Designing a minibinder against an AraC-family regulator

A tryptophan, the only one in the target chain, sits on a β-strand in a site built from strands, loops and a little helix. The target is an AraC-family transcriptional regulator from Bacillota, possibly just one domain of it. All structures and binding effects here were predicted by computation, and none was measured.

Target sequence: MIDKKTLKNIQKLVGNITAENLKYVDYYISDDFGLFIPTVGFCEYAITAQHTHPTYSFVLLFSPEDNFTPVSIEILDSHYLMTAMAPYICHEEKETDSFTRYIAILISAETYEKLYKSYKDKNPEKYFWKQFLVSEDIMLYIKKFMSEYENKQPGFKDVLKNLASLITHQIIRSILGIDSLKDFYIEEFEIEKVIAYMHQNFGKKLTIANLALVANMSESHFIRTFKQETKLAPIEYLINLRINKAKKLLRSKSKTVTEIALQCGFNSSSHFSSCFTKQLDCTPSEYQNMFQNS

Starting binder, 87 residues: GVEEIIERLRKLLKEHPEFFEAAERALRDVEEDGGLPILKIRSYHFKINGDTITAILARDEDGSLIVSLVSLKTRKHFLFRFPAKRS

Folding the sequences together gives this model.
């Protein structure tokens, strides 16, 4: 039976979860970091409940046919696909014809953001969802964390803290592309690759030549194909993307309209204001004022 | 609509029928539930031809639909983004 202190610590990481829910979840926790793995059989918390976490969530999936138990998870010899979700994003898993094994890594926002500052001077970009590749080394650290938690030798709390830091740094490096892992796109989906590139680089100067190079196409072929697939010319798509990103920055009120225009990749605030007004039927300043005392 | 997205995915995943099947099943389930709300994520795990294909559907703040498909056996994956009608 789980004690009240342990349950409270789990709830700080997971959010609204009950002791009954935890019957079907293996957990390995420290104060600001936790690993959560559905046990063999049904895990009702994962299947039917809509839930949010007050933490950054990172999910690593593996095939049920290739695994036995969380403690005996085989290390793949290449890399894993991991999915990140920002705090408080609502998610759910639908009941299907297959039960998938996964490891959920939940990291307090305070700890994740603190370690992230080793790489950037600002908090992570608010993203609701992101996928990336991590090296197989992460499973080694995860297995060591689980073993340390189970054994509870003297000093284990400090060891768990250090292992959590190692895992968190590897996740951050993978998200930022520092560990040299490649993105995996199928070559025949060149327009989708360009769209992903636009979403990752919207604040930078992007030319048709650059985008066509990403697509591995001539400029004329790229423009035609992009419009066929998206119903928009590449520049129209980019402007719409930039305007949508600007809406988020205007709501925060931390920057002037001019600063936001430049951050979103517009050459001038006047061009930004014209495009914004055309799309939204109000000026950027009017939009920003809608959230001043709301 | 969903049918338009399914038809685009049929073309894009022509050479990968397992991935198309997973995407279609996930999209139709979302449609039956009345759509996927803004800032919601929904995951599906389908057993197809001896593999598990995970489909993750997410609706971004701008209304764009994100479709992520991954084979747990081969680690091959696809990521698609479908803008909202006016974006």

Each round's swaps were made in the binder and judged against the running best.

Round 1. Lys40→His/Ser43→Thr changed the first strand of the starting binder, which the model could not place reliably on the target. Predicted binding improved, and this became the running best. His40 rested on target Cys90, while Thr43 lay against target Glu93 and formed backbone hydrogen bonds with Glu92 and Lys94. Threonine favors β-strands and may have steadied this pairing, though neither swap was tested alone.

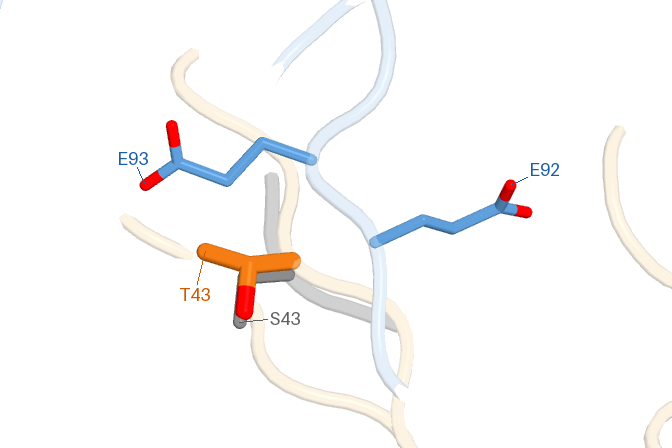
Ser43→Thr beside target Glu92 and Glu93, with the old side chain gray, the new one orange and target residues blue. Here and below, any dashes link polar atoms that lie close in one sampled model; the text counts only contacts that most of the models share.

Round 2. Arg25→Tyr/Thr43→Asn/Lys47→Tyr/Ser68→Trp came next. Besides Thr43's pairing, Arg25 had grazed target Asp97, Lys47 had made a backbone hydrogen bond to it, and Ser68 had touched target Trp129 and hydrogen-bonded to Gln131. The variant was less likely to bind, by the model, and had no dependable pose. Asparagine is a poorer strand former, and tryptophan may have been too bulky at position 68.

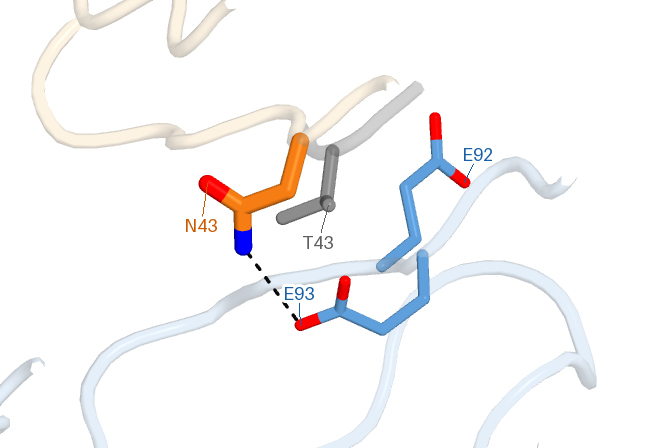
Thr43→Asn with target Glu92 and Glu93.

Round 3. In Asp33→Glu/Tyr44→Met/Ser68→Ala/Arg75→Lys, the first two original residues had met target Lys94, by a salt bridge and by packing respectively. Ser68 had bonded to target Gln131, and Arg75 had no lasting partner. Predicted binding was reduced, leaving the placement uncertain. Losing the serine hydroxyl or disturbing the contacts around Lys94 could explain this.

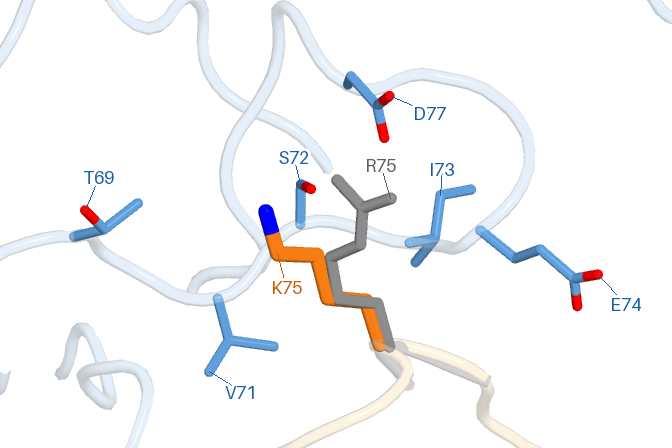
Arg75→Lys, overlaid on the earlier design's pose, near target Ser72, Ile73 and Glu74.

Round 4. Leu39→Ile/Phe46→His replaced first-strand residues that had only brushed the target, at Ile89 and Cys90 and at Asp97 and Ser98 respectively. Predicted binding was essentially unchanged, so the running best stayed. Ile39 leaned on target Tyr127, and His46 remained marginal, suggesting that little had been gained or lost.

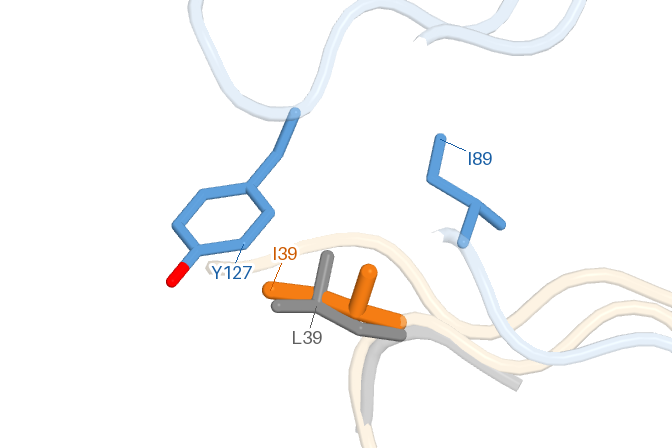
Leu39→Ile near target Ile89 and Tyr127, with the old binder overlaid on the new pose.

Round 5. Before Arg42→Asn/Lys73→Glu, Arg42 had formed a salt bridge with target Glu92 but lay close to the like-charged Lys94. Lys73, in a loop, had skimmed target Glu65. The variant was about as likely to bind, by the model, and was not kept. Asn42 still touched target Lys94, Glu73 met Pro64, and a hydrogen bond to target Ser98 passed from binder Thr52 to His45. Removing an attraction and a repulsion together may have evened out.

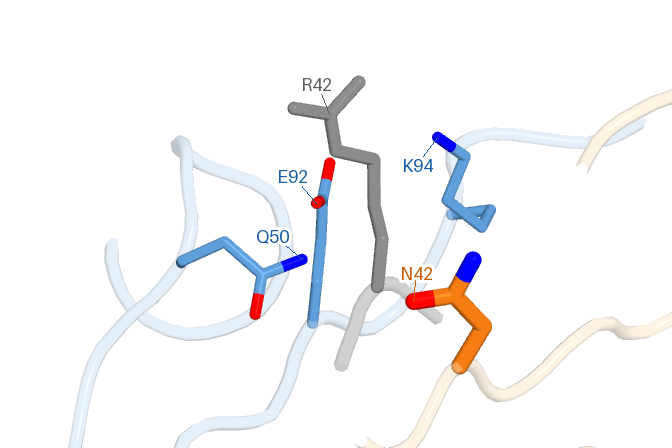
Arg42→Asn with target Gln50, Glu92 and Lys94.

Round 6. Lys47→Gln/Ser68→Ala/Arg75→Glu/Lys76→Glu altered the residues bonded to target Asp97 and Gln131, plus two fourth-strand residues without steady partners. Predicted binding was sharply reduced, and no reliable pose emerged. The Ser68 hydroxyl was again missing, and the new glutamates may have been repelled by target Glu74 and Asp77.

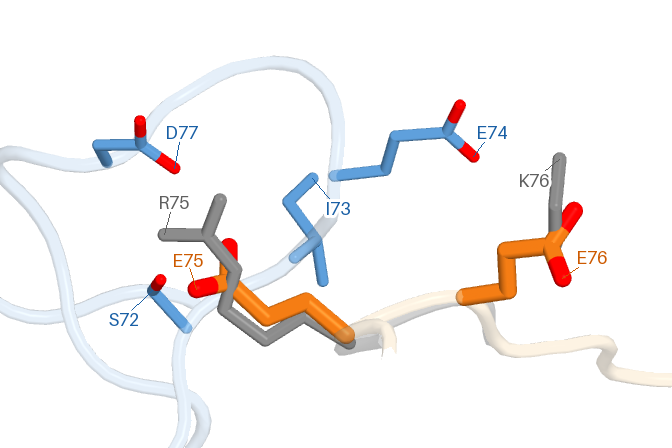
Arg75→Glu/Lys76→Glu, overlaid on the earlier design's pose, near target Glu74 and Asp77.

Round 7. Asp29→Asn/Ile41→Val/Thr43→Val/Arg75→His included two pairing residues. Ile41 had nestled against target Met85, Ile89, His91 and Trp129, its backbone bonded to Cys90 and Glu92. Thr43 had continued that pairing, Asp29 had grazed target Lys94, and Arg75 had no regular contact. By the model, the variant was less likely to bind, with no settled placement. Valine suits strands, so underfilling at position 41 or losing the hydroxyl at 43 seemed likelier causes than backbone preference.

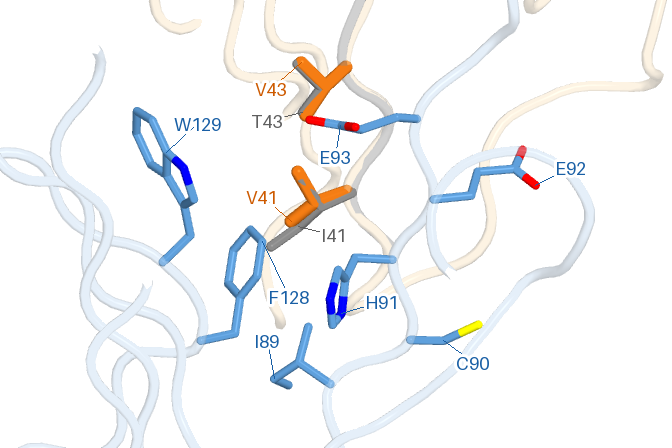
Ile41→Val/Thr43→Val, overlaid on the earlier design's pose, with target Ile89 through Glu93, Phe128 and Trp129.

Round 8. His45→Asn/Ile56→Tyr/Thr74→Arg/Phe80→Arg spanned three strands and a loop. His45 had hydrogen-bonded to target Glu93, Thr96 and Thr100, and Ile56 had touched target Trp129. The other two had no consistent contacts. Predicted binding improved greatly, giving a new running best. Asn45 kept the bonds to Thr96 and Thr100 and added backbone pairing with target Ser98. Tyr56 lay on Trp129, and binder His77 now touched target Gln131. Arg74 only skimmed target Glu74, and Arg80 found no steady partner. Longer pairing and aromatic packing plausibly helped, but the credit belonged to the group.

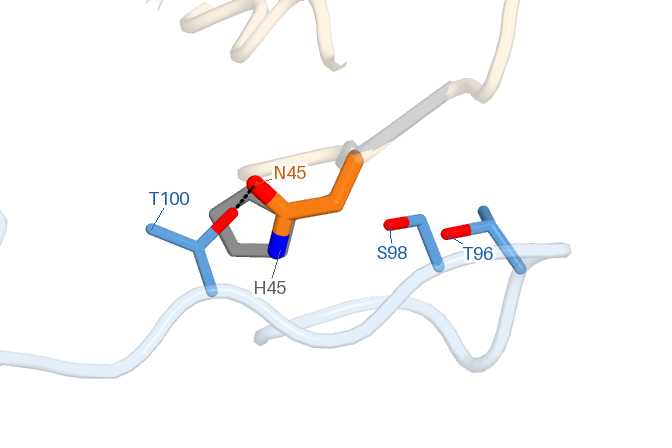
His45→Asn with target Thr96, Ser98 and Thr100, the old binder overlaid on the new pose.

Round 9. Asn45→Gln/His77→Ser lengthened the residue paired with target Ser98 and shortened one that had covered target Ile73 and Leu81 and hydrogen-bonded to Gln131. The result was far less likely to bind, by the model. Gln45 still bonded to target Thr96 and Thr100 and reached Phe99, but lost the Ser98 pairing. Ser77 hardly reached target Ile73 and Ile186, probably being too small to replace the ring.

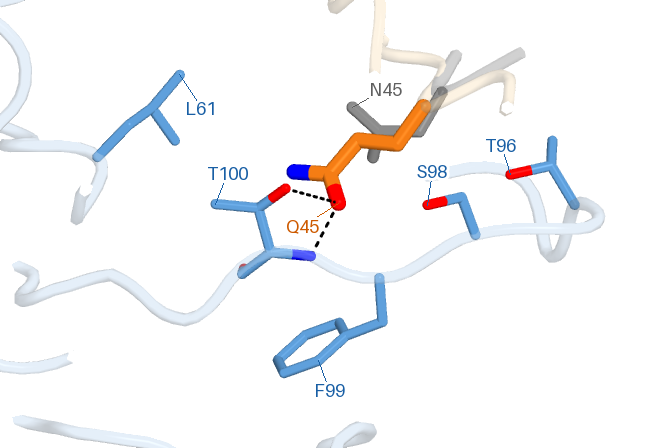
Asn45→Gln with target Thr96, Ser98, Phe99 and Thr100.

Round 10. Phe46→Ser/Leu72→Tyr changed a strand residue resting on target Thr96 and a loop residue set against target Leu61, Pro64 and Thr100. A large reduction in predicted binding followed. Ser46 made only glancing contacts. Tyr72 kept leucine's partners, but binder Val70 lost target Leu81 and binder Arg75 lost target Ser72. The larger ring may have pushed its neighbors away.

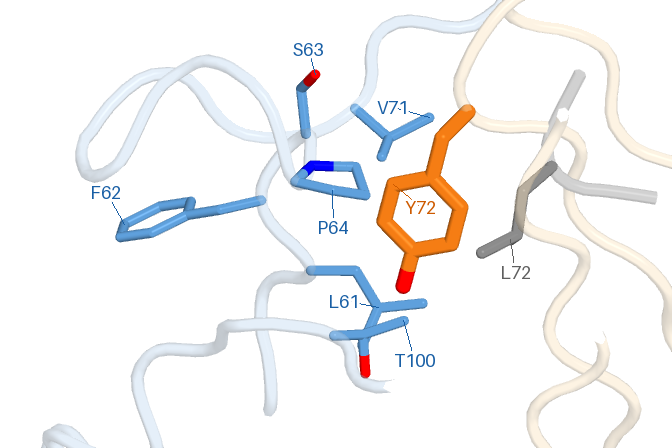
Leu72→Tyr with target Leu61, Pro64, Val71 and Thr100.

Round 11. Ile38→Pro/Thr54→Val involved a loop residue with no steady target contact and a second-strand residue touching target Leu61. The pair was more likely to bind, by the model, and became the running best. The contacts stayed the same and so did not explain the gain. Valine may have offered Leu61 a better nonpolar surface, or proline may have stiffened the loop.

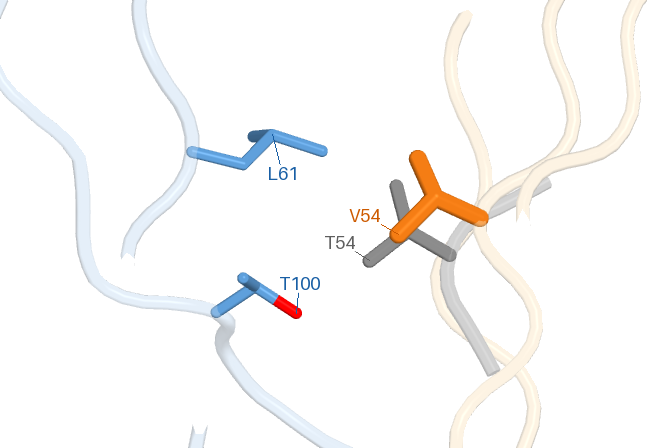
Thr54→Val with target Leu61 and Thr100.

Round 12. Ile41→Leu/Leu79→His changed two residues touching target Trp129, with Ile41 also contacting target Met85, Ile89, His91 and Phe128. Predicted binding was reduced. Leu41 kept its backbone bonds but lost Ile89 and Phe128, and the more polar His79 stayed on Trp129. Together with round 7, this suggested that position 41 favored both isoleucine's size and its branching, although neither replacement was isolated.

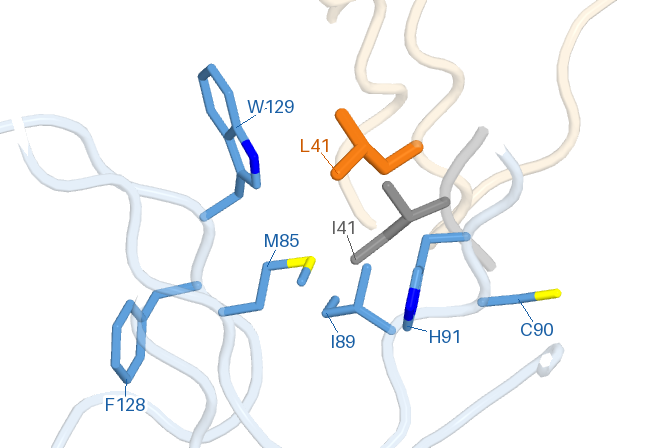
Ile41→Leu with target Met85, Ile89, His91, Phe128 and Trp129.

Round 13. Arg8→Met/Tyr56→Phe/Arg75→Phe/Arg80→Tyr removed three arginines. Arg8 had no steady target contact, but by now Arg75 hydrogen-bonded to target Ser72 and Glu74, and Arg80 to target Tyr185. Tyr56 had rested on target Trp129. By the model, binding became much less likely. Phe56 kept Trp129 and added target Leu61, whereas Phe75 merely packed on target Ser72 and Ile75, and Tyr80 had no steady partner. The lost arginine interactions were a plausible cause.

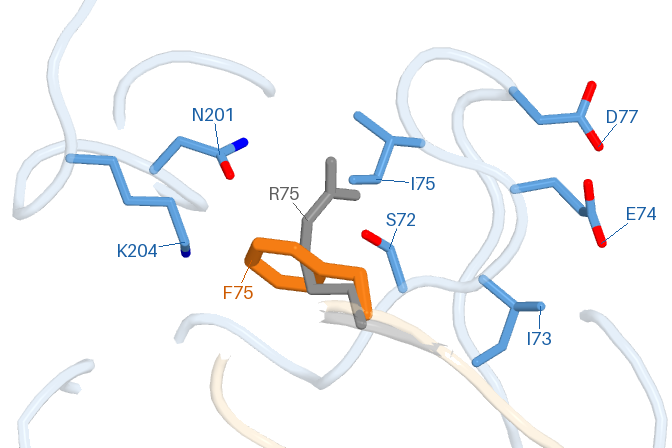
Arg75→Phe with target Ser72, Ile73, Glu74 and Ile75.

Round 14. Thr43→Pro/Phe46→Tyr changed the residue paired with target Glu92 and Lys94, and one brushing target Thr96 and Asp97. Predicted binding was strongly reduced. Pro43 still touched target Glu93 but lost the backbone bonds, and Tyr46 remained peripheral. Binder Asp29 and Arg42 lost contacts with target Lys94, as did Ile41 with target His91. Proline has no backbone NH to donate and probably disrupted the pairing.

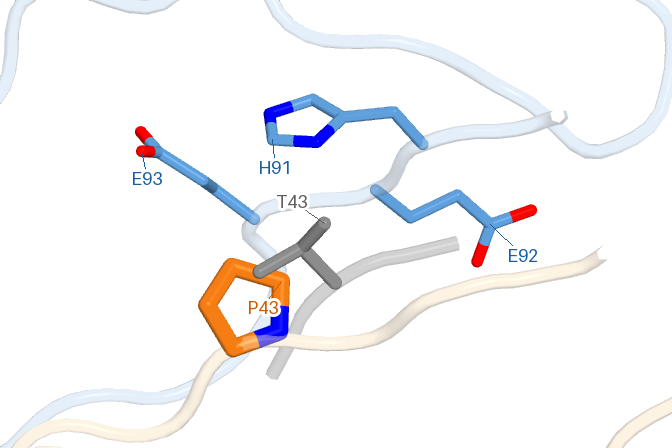
Thr43→Pro with target His91, Glu92 and Glu93.

The best design came from round 11 and carried the swaps of rounds 1, 8 and 11. By the model, it was far more likely to bind than the start, with a confidently predicted interface.

Final binder: GVEEIIERLRKLLKEHPEFFEAAERALRDVEEDGGLPPLHIRTYNFKINGDTIVAYLARDEDGSLIVSLVSLKRRKHFLRRFPAKRS

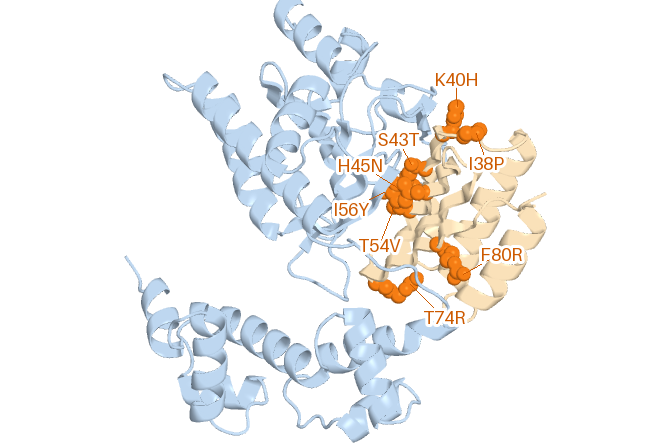
The final complex, with the target pale blue, the binder pale orange and side chains that differ from the start as orange spheres.

The predictions favored a binder strand, residues 39 to 47, paired along target Cys90 to Asp97, with isoleucine at 41, threonine at 43 and asparagine at 45. Around target Trp129 they favored binder Ile41, Tyr56 and Leu79, with Ser68 and His77 hydrogen-bonding to target Gln131. Moderate-sized nonpolar side chains, binder Val54 and Leu72, suited the patch around target Leu61 and Pro64. At the edges, binder Asp29 and Asp33 met target Lys94, Arg75 and Lys76 met target Glu74, and Arg80 met target Tyr185.

Because swaps always came in groups, the cautions are inferences. The predictions disfavored proline in the paired strand, reshaping Ile41, losing the Ser68 hydroxyl, enlarging Leu72, shrinking His77, and replacing the fourth strand's basic residues with acidic or aromatic ones.